The target is the N-terminal domain-containing protein of a Kosakonia prophage tail fiber, possibly just one domain of it: MTILSGIFRRPDGVIVAGVAIRFTLLINTASSFIRQVVDITTGQDGSYSVELSSGTYTVETFDKSVRAYLGTISVFSDSDDGPLNEFLIASSAAGLNPVVDFVQSSLSEMIQLQQTPAKSVAVYADIPSDASGWYLVASDETKGGAPVVYLFAGGKRYWFAMVEDA

The starting binder is a nanobody of 119 residues: QVQLVESGGGLVQAGGSLRLSCAASGITDSLLIMGWYRQAPGKERELVAGIVTGNGYAYYADSVKGRFTISRDNAKNTVYLQMNSLKPEDTAVYYCAAYDSYNEDYDYWGQGTQVTVSS

Co-folded model of the target and the binder:
Amino acid sequence: MTILSGIFRRPDGVIVAGVAIRFTLLINTASSFIRQVVDITTGQDGSYSVELSSGTYTVETFDKSVRAYLGTISVFSDSDDGPLNEFLIASSAAGLNPVVDFVQSSLSEMIQLQQTPAKSVAVYADIPSDASGWYLVASDETKGGAPVVYLFAGGKRYWFAMVEDA
Amino acid sequence: QVQLVESGGGLVQAGGSLRLSCAASGITDSLLIMGWYRQAPGKERELVAGIVTGNGYAYYADSVKGRFTISRDNAKNTVYLQMNSLKPEDTAVYYCAAYDSYNEDYDYWGQGTQVTVSS
Repeated sequence: MTILSGIFRRPDGVIVAGVAIRFTLLINTASSFIRQVVDITTGQDGSYSVELSSGTYTVETFDKSVRAYLGTISVFSDSDDGPLNEFLIASSAAGLNPVVDFVQSSLSEMIQLQQTPAKSVAVYADIPSDASGWYLVASDETKGGAPVVYLFAGGKRYWFAMVEDA
Repeated sequence: QVQLVESGGGLVQAGGSLRLSCAASGITDSLLIMGWYRQAPGKERELVAGIVTGNGYAYYADSVKGRFTISRDNAKNTVYLQMNSLKPEDTAVYYCAAYDSYNEDYDYWGQGTQVTVSS
């Protein structure tokens, strides 16, 4: 059993309180089709704690008006306890979460991306064709008008959805 | 209110191939997982393969790994199961299933399609 705990934050660092986080086990229970689902709710300070058995899980959040898919994580029998984001990042290296799959980028590119402020645009079409780095799209017409963060690195485009703070 | 329609089942010789299709219609925006289960006579229904709609992650029962491939049409809510190197043990009714995490505890099931593998 592995404990995932920390403070739940949007990519811009804002604490997200009162949001349900759902972990849905993907691994076949060979003689059963009963789904194993673990739900938790972030505290007023954004805190969360959940104990997960080993397996591969989808991770979603629920605000009563918004459902968002965060990604897929793997928990191994020898996984250390840690925050959800470490599991999301580690799973991207295994090809499970393409938004963070840029770990194969050069070290200098990763340092540059960390030091470069995200650029804001109103709509997706305003992203330049030669974009590099982080872009916040305020109303992404390709994603139903939702706010979206993009990363352009290594000639590839990655994206993830934003959880709106109530 | 999701409806699942399977197609592509039939009779095939051992070593042969079949491709199953499952089209989802209705309110599909909240579907998290689509996949395939099978049930042989006198056995419990078991998972064959699943695919996560958000990122396309595919997973398989050990008995079909390397032989079966699940895929999803990005433009439609349709999943496919490509079944290669079929064995008599693969004989079963194959069901399409979808899980809607928004409507907690709800799995949608198709009617099933028979796959028979002769030796």

The site is a set of target strands carrying Arg22, Thr24, Thr56, Thr58, Glu60, Phe62, Arg67, Tyr69 and Thr72, together with a loop running from Leu26 to Arg35. At the start, the binder's CDR1 and CDR2 lie against Leu26, Thr58 and Tyr69, its CDR3 reaches Arg22, Arg35 and Arg67, and its framework meets Phe33. Residues are numbered sequentially along each chain, not by an antibody scheme.

All structures and outcomes here come from computational prediction, not from an assay. Each step is compared with the parent, meaning the best design up to that point.

The first step replaces serine 30 with tyrosine in CDR1, and the predicted interaction with the target is strengthened. The serine has no steady contact, whereas the tyrosine packs against the target's Glu60 and Arg67 and hydrogen bonds to both. The binder's Asp29 and Asp100 also gain salt bridges to Arg67, although its Leu32 loses touch with the target's Thr24. The benefit may come from the new ring or from the resettling of the loops around it. Tyr30 is carried forward.

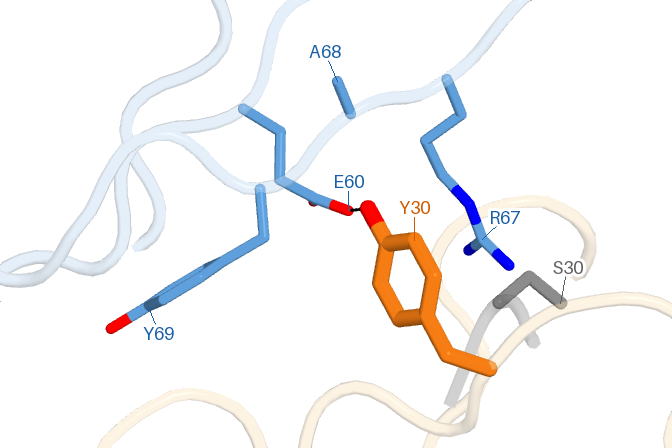
Serine 30 to tyrosine near the target's Glu60 and Arg67, with the old binder laid onto the new pose, the old side chain gray, the new one orange and target residues blue. Throughout, dashed lines are the polar contacts of just the one model drawn; a bond that most other predictions lack is treated as absent in the text.

The next replacement is asparagine 55 to aspartate in CDR2, and the calculations indicate that it favors complex formation. Both residues hydrogen bond to the target's Tyr69 and Thr72. The aspartate trades a bond to the target's Leu96 backbone for one to the Thr72 backbone and touches its Pro98, while the binder's Tyr59 gains contact with the target's Asn28. A carboxylate is a strong hydrogen bond acceptor, so it plausibly suits these donors better than an amide of the same size. Asp55 joins the parent.

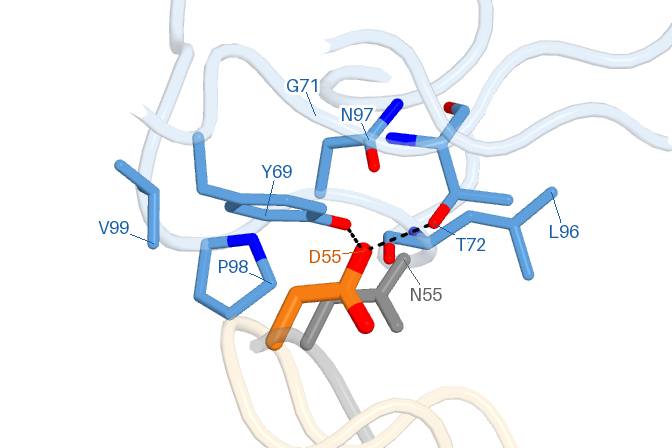
Asparagine 55 to aspartate, with the target's Tyr69, Thr72, Leu96 and Pro98.

With tyrosine 99 changed to arginine in CDR3, the modelled interaction suffers badly. The tyrosine rests against the target's Phe33 and Arg35, and an aromatic ring is a good partner for both. The variant cannot be placed reliably on the target, so there are no new contacts to read. Losing the ring and putting a positive charge beside Arg35 are both likely costs. The parent keeps Tyr99.

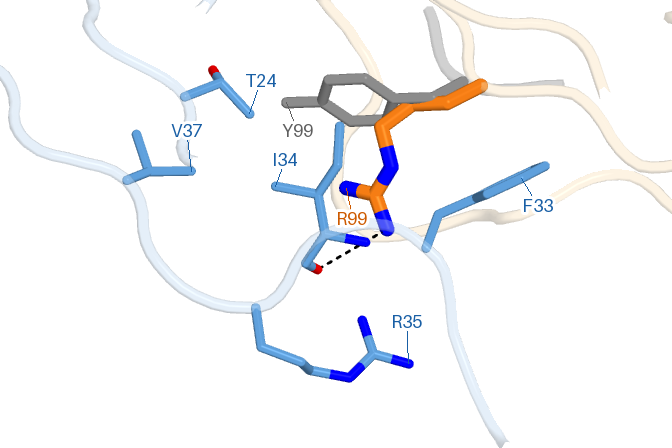
Tyrosine 99 to arginine, with the target's Phe33, Ile34 and Arg35.

As for glutamate 104 to glutamine, also in CDR3, this variant is predicted to bind much like the parent. The glutamate forms a salt bridge with the target's Arg22 but also sits near its negative Asp39. The neutral glutamine simply leans on Arg22, and the binder's Tyr30 loses a hydrogen bond to the target's Arg67. Removing an attraction and a repulsion together may leave little net change. The replacement is not kept.

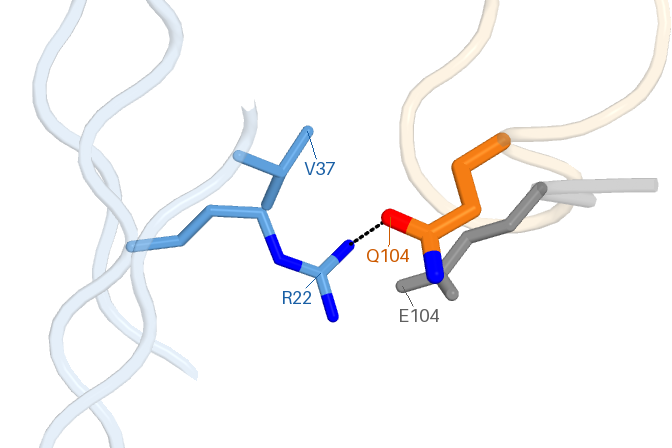
Glutamate 104 to glutamine, with the target's Arg22 and Val37.

If the binder is given both tyrosine 59 to glycine in CDR2 and tyrosine 102 to tryptophan in CDR3, it is expected to bind about as before. Glycine gives up the packing on the target's Leu26 and Asn28. Tryptophan stays on the target's Phe62 and Arg67 and spreads onto Arg22, Glu60 and Thr61, but lacks the tyrosine's hydrogen bonds to the Ser65 and Arg67 backbone. The binder's Ser101 and Asp107 also shed contacts. The replacements could offset each other or could each matter little, and neither is adopted.

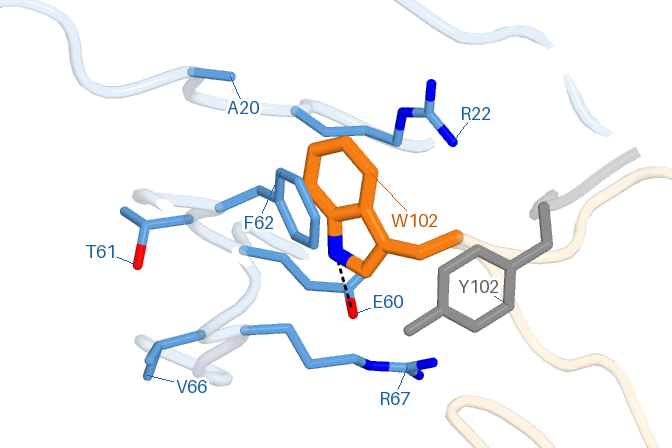
Tyrosine 102 to tryptophan, with the target's Arg22, Glu60, Phe62 and Arg67.

In the variant with leucine 32 changed to isoleucine in CDR1, the predicted interaction is greatly weakened. Both isomers touch the target's Thr58, Glu60 and Tyr69, so their own contacts do not explain the drop. Nearby, the binder's Asp29 loses its salt bridge to the target's Arg67 and Tyr30 comes away from Glu60, with only some new packing elsewhere in return. Isoleucine branches closer to the backbone, which may disturb the way CDR1 sits. Leu32 stays.

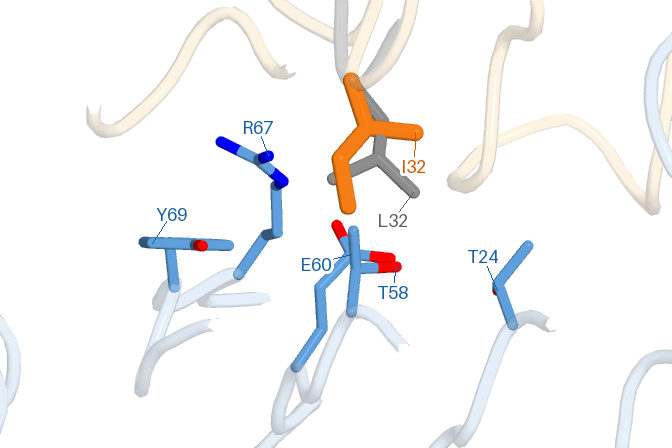
Leucine 32 to isoleucine, with the target's Thr58, Glu60 and Tyr69.

The calculations indicate that aspartate 29 to tyrosine, in the same loop, disfavors complex formation. The aspartate pairs with the target's Arg67, while the tyrosine only grazes it, and the binder's Tyr30 stops packing on the target's Glu60. A small acidic residue seems to suit this spot better than a bulky ring, whether through charge or through loop shape. The parent is unchanged.

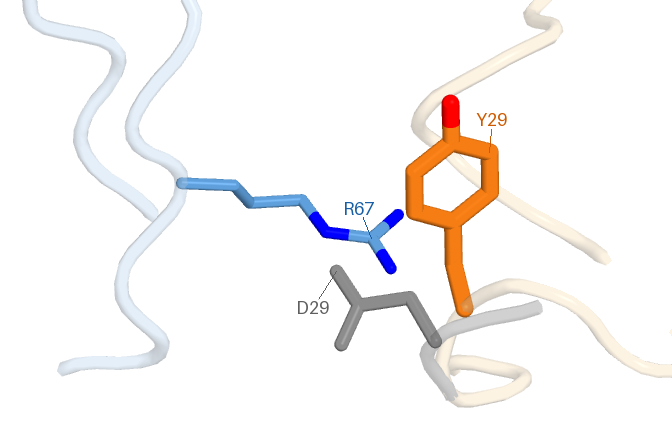
Aspartate 29 to tyrosine near the target's Arg67, with the old binder laid onto the new pose.

When alanine 98 becomes valine at the base of CDR3, the computed interaction suffers. The alanine just brushes the target's Phe33, and the valine has no lasting contact. The losses appear in CDR1, where Asp29 parts from the target's Arg67 and Tyr30 from its Glu60. This suggests an indirect effect, with the added bulk shifting the binder's own loops. Ala98 is retained.

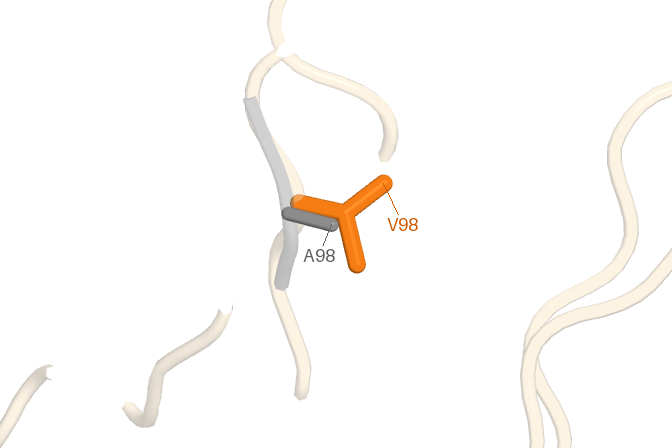
Alanine 98 to valine, with no target residue close enough to be drawn.

The following step combines tyrosine 30 to asparagine with aspartate 107 to glutamate in CDR3, and predicted binding is about level with the parent's. Glutamate preserves the salt bridge to the target's Arg35 and the packing on its Phe33. Asparagine touches the target's Arg67 but makes none of the tyrosine's hydrogen bonds, and the binder's Asp29 and Asp100 lose their salt bridges to that arginine. Unless Glu107 is compensating, this network matters less than its appearance suggests. Neither replacement goes forward.

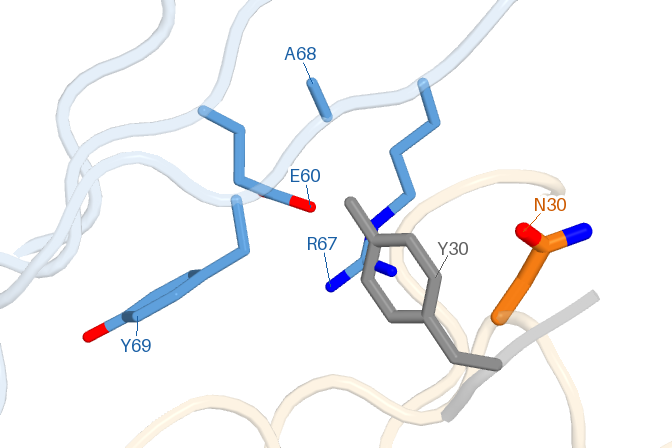
Tyrosine 30 to asparagine, with the target's Glu60 and Arg67.

If leucine 32 is replaced with glutamine, the binder is expected to bind far worse. The leucine covers the target's Thr58, Glu60 and Tyr69, and the glutamine variant finds no dependable binding position. A polar amide is probably a poor substitute for hydrocarbon on this patch. Taken with the isoleucine result, the position appears to need leucine's shape as well as its nonpolar character, and Leu32 remains.

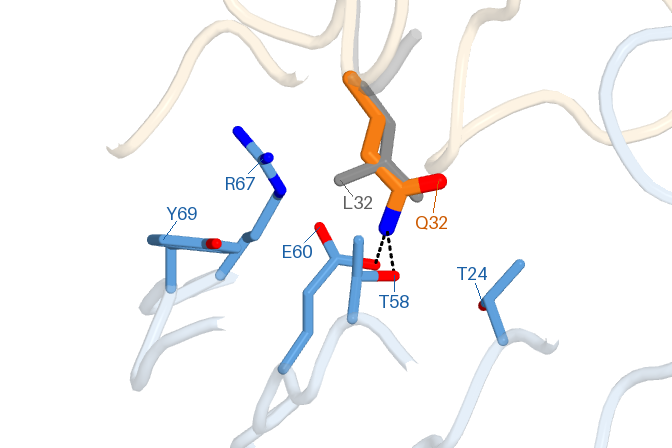
Leucine 32 to glutamine, with the target's Thr58, Glu60 and Tyr69.

In the variant with tyrosine 102 changed to glutamine, the modelled interaction is essentially preserved. Glutamine still lies against the target's Arg67, but gives up the packing on Phe62 and the hydrogen bonds to the target's backbone. Since tryptophan is also accommodated here, albeit alongside another replacement, this position looks tolerant. With no gain, the parent keeps Tyr102.

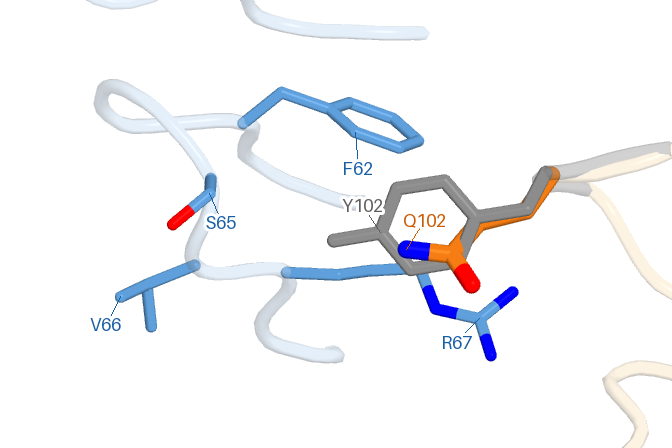
Tyrosine 102 to glutamine, with the target's Phe62, Ser65 and Arg67.

For tyrosine 57 to arginine in CDR2, the calculations indicate less favorable complex formation. The ring spans the target's Leu26, Thr56 and Thr72, whereas arginine holds only Thr72. The binder's Asp55 loses its bond to the Thr72 backbone and Tyr59 leaves Leu26, and new packing around the target's Phe33 and Ile34 does not appear to make up for this. A flat ring probably covers the surface better than a flexible charged chain. Tyr57 stays.

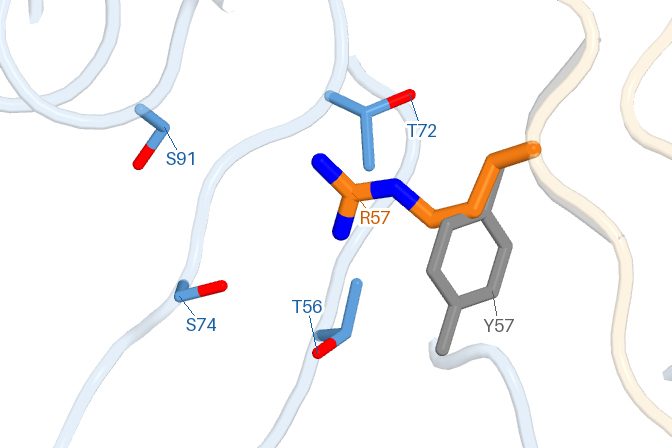
Tyrosine 57 to arginine near the target's Thr56 and Thr72, with the old binder laid onto the new pose.

With threonine 28 to isoleucine in CDR1 and glutamate 104 to valine made together, the predicted interaction benefits. Binder residue 28 has no steady contact in either form. Valine gives up the salt bridge to the target's Arg22, removes the charge near its Asp39, and hydrogen bonds through its backbone to its Arg35. Meanwhile the binder's Asp29 loses its salt bridge to the target's Arg67, and Tyr30 leaves Glu60. CDR3 may now sit better against Arg35, but the gain cannot be assigned to either replacement alone. Both are carried forward.

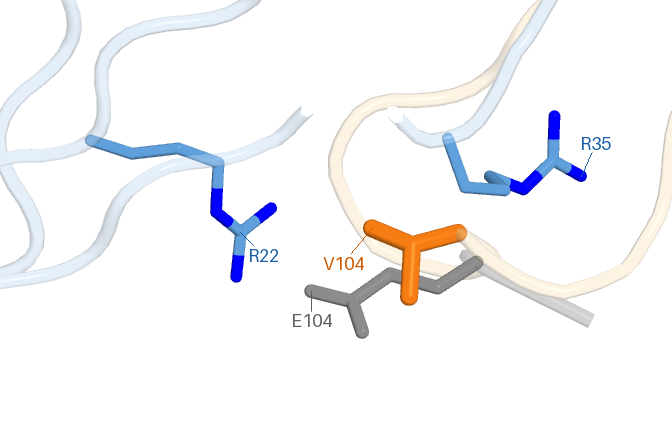
Glutamate 104 to valine, with the target's Arg22 and Arg35.

Turning to aspartate 55 to glutamate, this variant is predicted to bind much more loosely. The aspartate hydrogen bonds to the target's Tyr69 and Thr72, and the glutamate variant yields no trustworthy arrangement of the complex. The charge is the same, so length is the likely problem: an extra methylene may carry the carboxylate past its partners. The parent keeps Asp55.

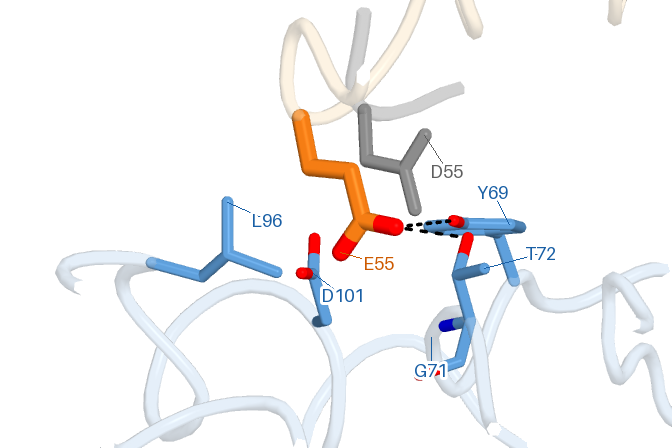
Aspartate 55 to glutamate, with the target's Tyr69, Gly71 and Thr72.

If the binder is given tyrosine 30 to serine, restoring the original residue, it is expected to bind better. In the current parent the tyrosine only skims the target's Arg67, as does the serine, and the one new contact is a hydrogen bond from the binder's Asp29 backbone to that arginine. Once the ring has lost its partners, a small residue may let the loop settle more easily. The value of a replacement can thus reverse as the rest of the binder changes. Ser30 enters the parent.

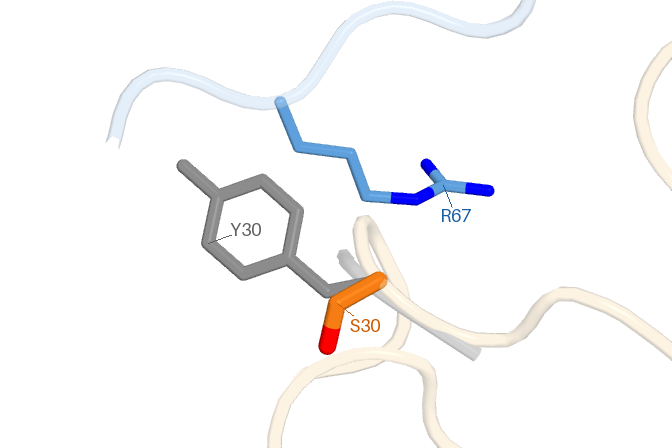
Tyrosine 30 to serine, with the target's Arg67.

In the variant with aspartate 107 changed to isoleucine, the computed interaction is sharply weakened. Isoleucine still packs on the target's Phe33 but cannot form the salt bridge to its Arg35. The binder's Asp29, Ile33 and Tyr37 also lose contacts. Glutamate keeps that bridge and is tolerated in the earlier paired step, so the negative charge is probably what counts. Asp107 is retained.

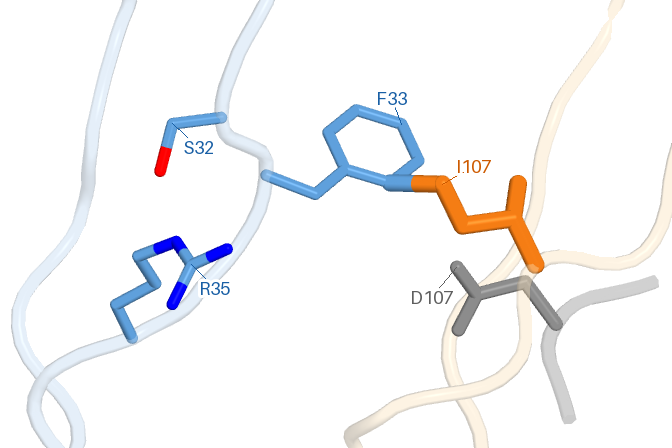
Aspartate 107 to isoleucine, with the target's Ser32, Phe33 and Arg35.

The calculations indicate that glycine 35 to asparagine, at the end of CDR1, strongly disfavors complex formation. The glycine lies just within reach of the target's Phe33, and the asparagine makes no stable contact. The binder's Ile33 loses Phe33, its Tyr37 loses the target's Ser31, and its Asp29 loses the bond to Arg67. Glycine may leave room that the target's loop needs, or allow tight packing within the binder. Gly35 stays.

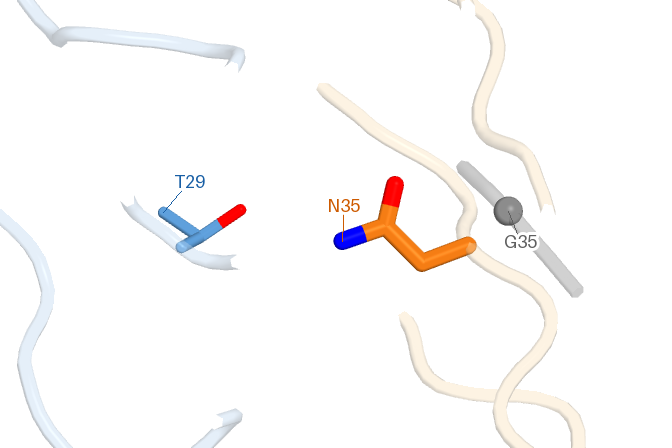
Glycine 35 to asparagine, with the target's Thr29.

When aspartate 55 is replaced with tyrosine, the predicted interaction suffers severely. The aspartate's hydrogen bonds to the target's Tyr69 and Thr72 give way to a complex that cannot be modelled with confidence. Asparagine and aspartate are both accommodated here while glutamate and tyrosine are not, which points to a tight limit on size. The parent is unchanged.

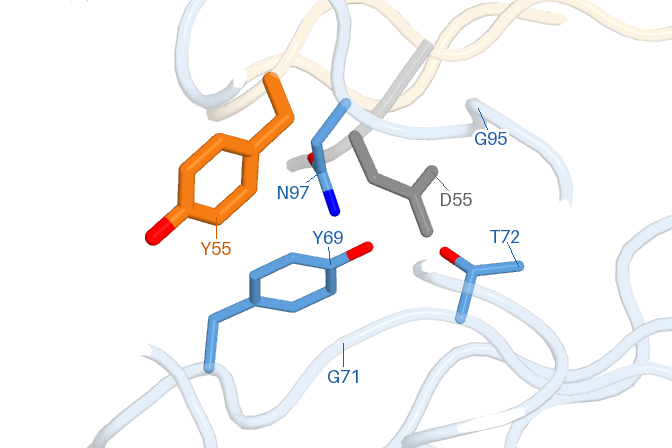
Aspartate 55 to tyrosine, with the target's Tyr69, Gly71 and Thr72.

The best design overall is the parent formed when serine returns to position 30. It differs from the start by threonine 28 to isoleucine, asparagine 55 to aspartate and glutamate 104 to valine. It is predicted to bind far better than the starting nanobody, although its modelled interface is only moderately certain.

Its sequence is: QVQLVESGGGLVQAGGSLRLSCAASGIIDSLLIMGWYRQAPGKERELVAGIVTGDGYAYYADSVKGRFTISRDNAKNTVYLQMNSLKPEDTAVYYCAAYDSYNVDYDYWGQGTQVTVSS

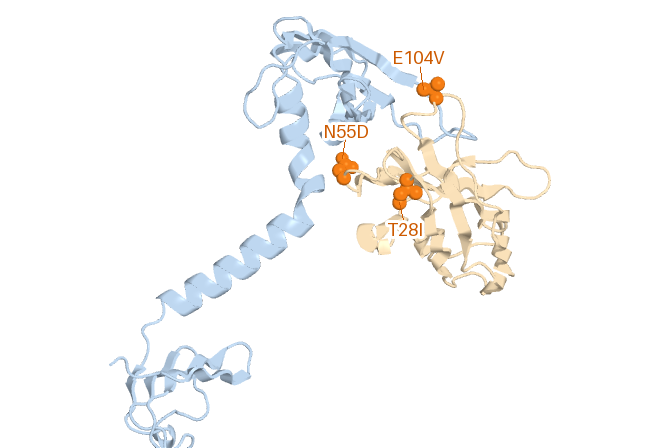
The whole final complex, with the target pale blue, the binder pale orange and the side chains that differ from the start as orange spheres.

On the target's strands, the predictions favor leucine at binder position 32 against Thr58, Glu60 and Tyr69, a short hydrogen bond acceptor at 55, preferably aspartate, for Tyr69 and Thr72, and an aromatic ring at 57 across Leu26 and Thr56. At the target's Phe33 and Arg35, they favor tyrosine at binder position 99 and an acidic residue at 107, with the CDR3 backbone close enough to hydrogen bond to Arg35. Binder positions 35 and 98 do best left small, and 29 does better as aspartate than as tyrosine.

There is more freedom at binder positions 102 and 104, where isoleucine 28 with valine 104 is the favored pairing, and the best residue at 30 depends on its surroundings. The predictions argue against arginine at 57 or 99, isoleucine or glutamine at 32, a longer side chain at 55, added bulk at 35 or 98, and loss of the negative charge at 107.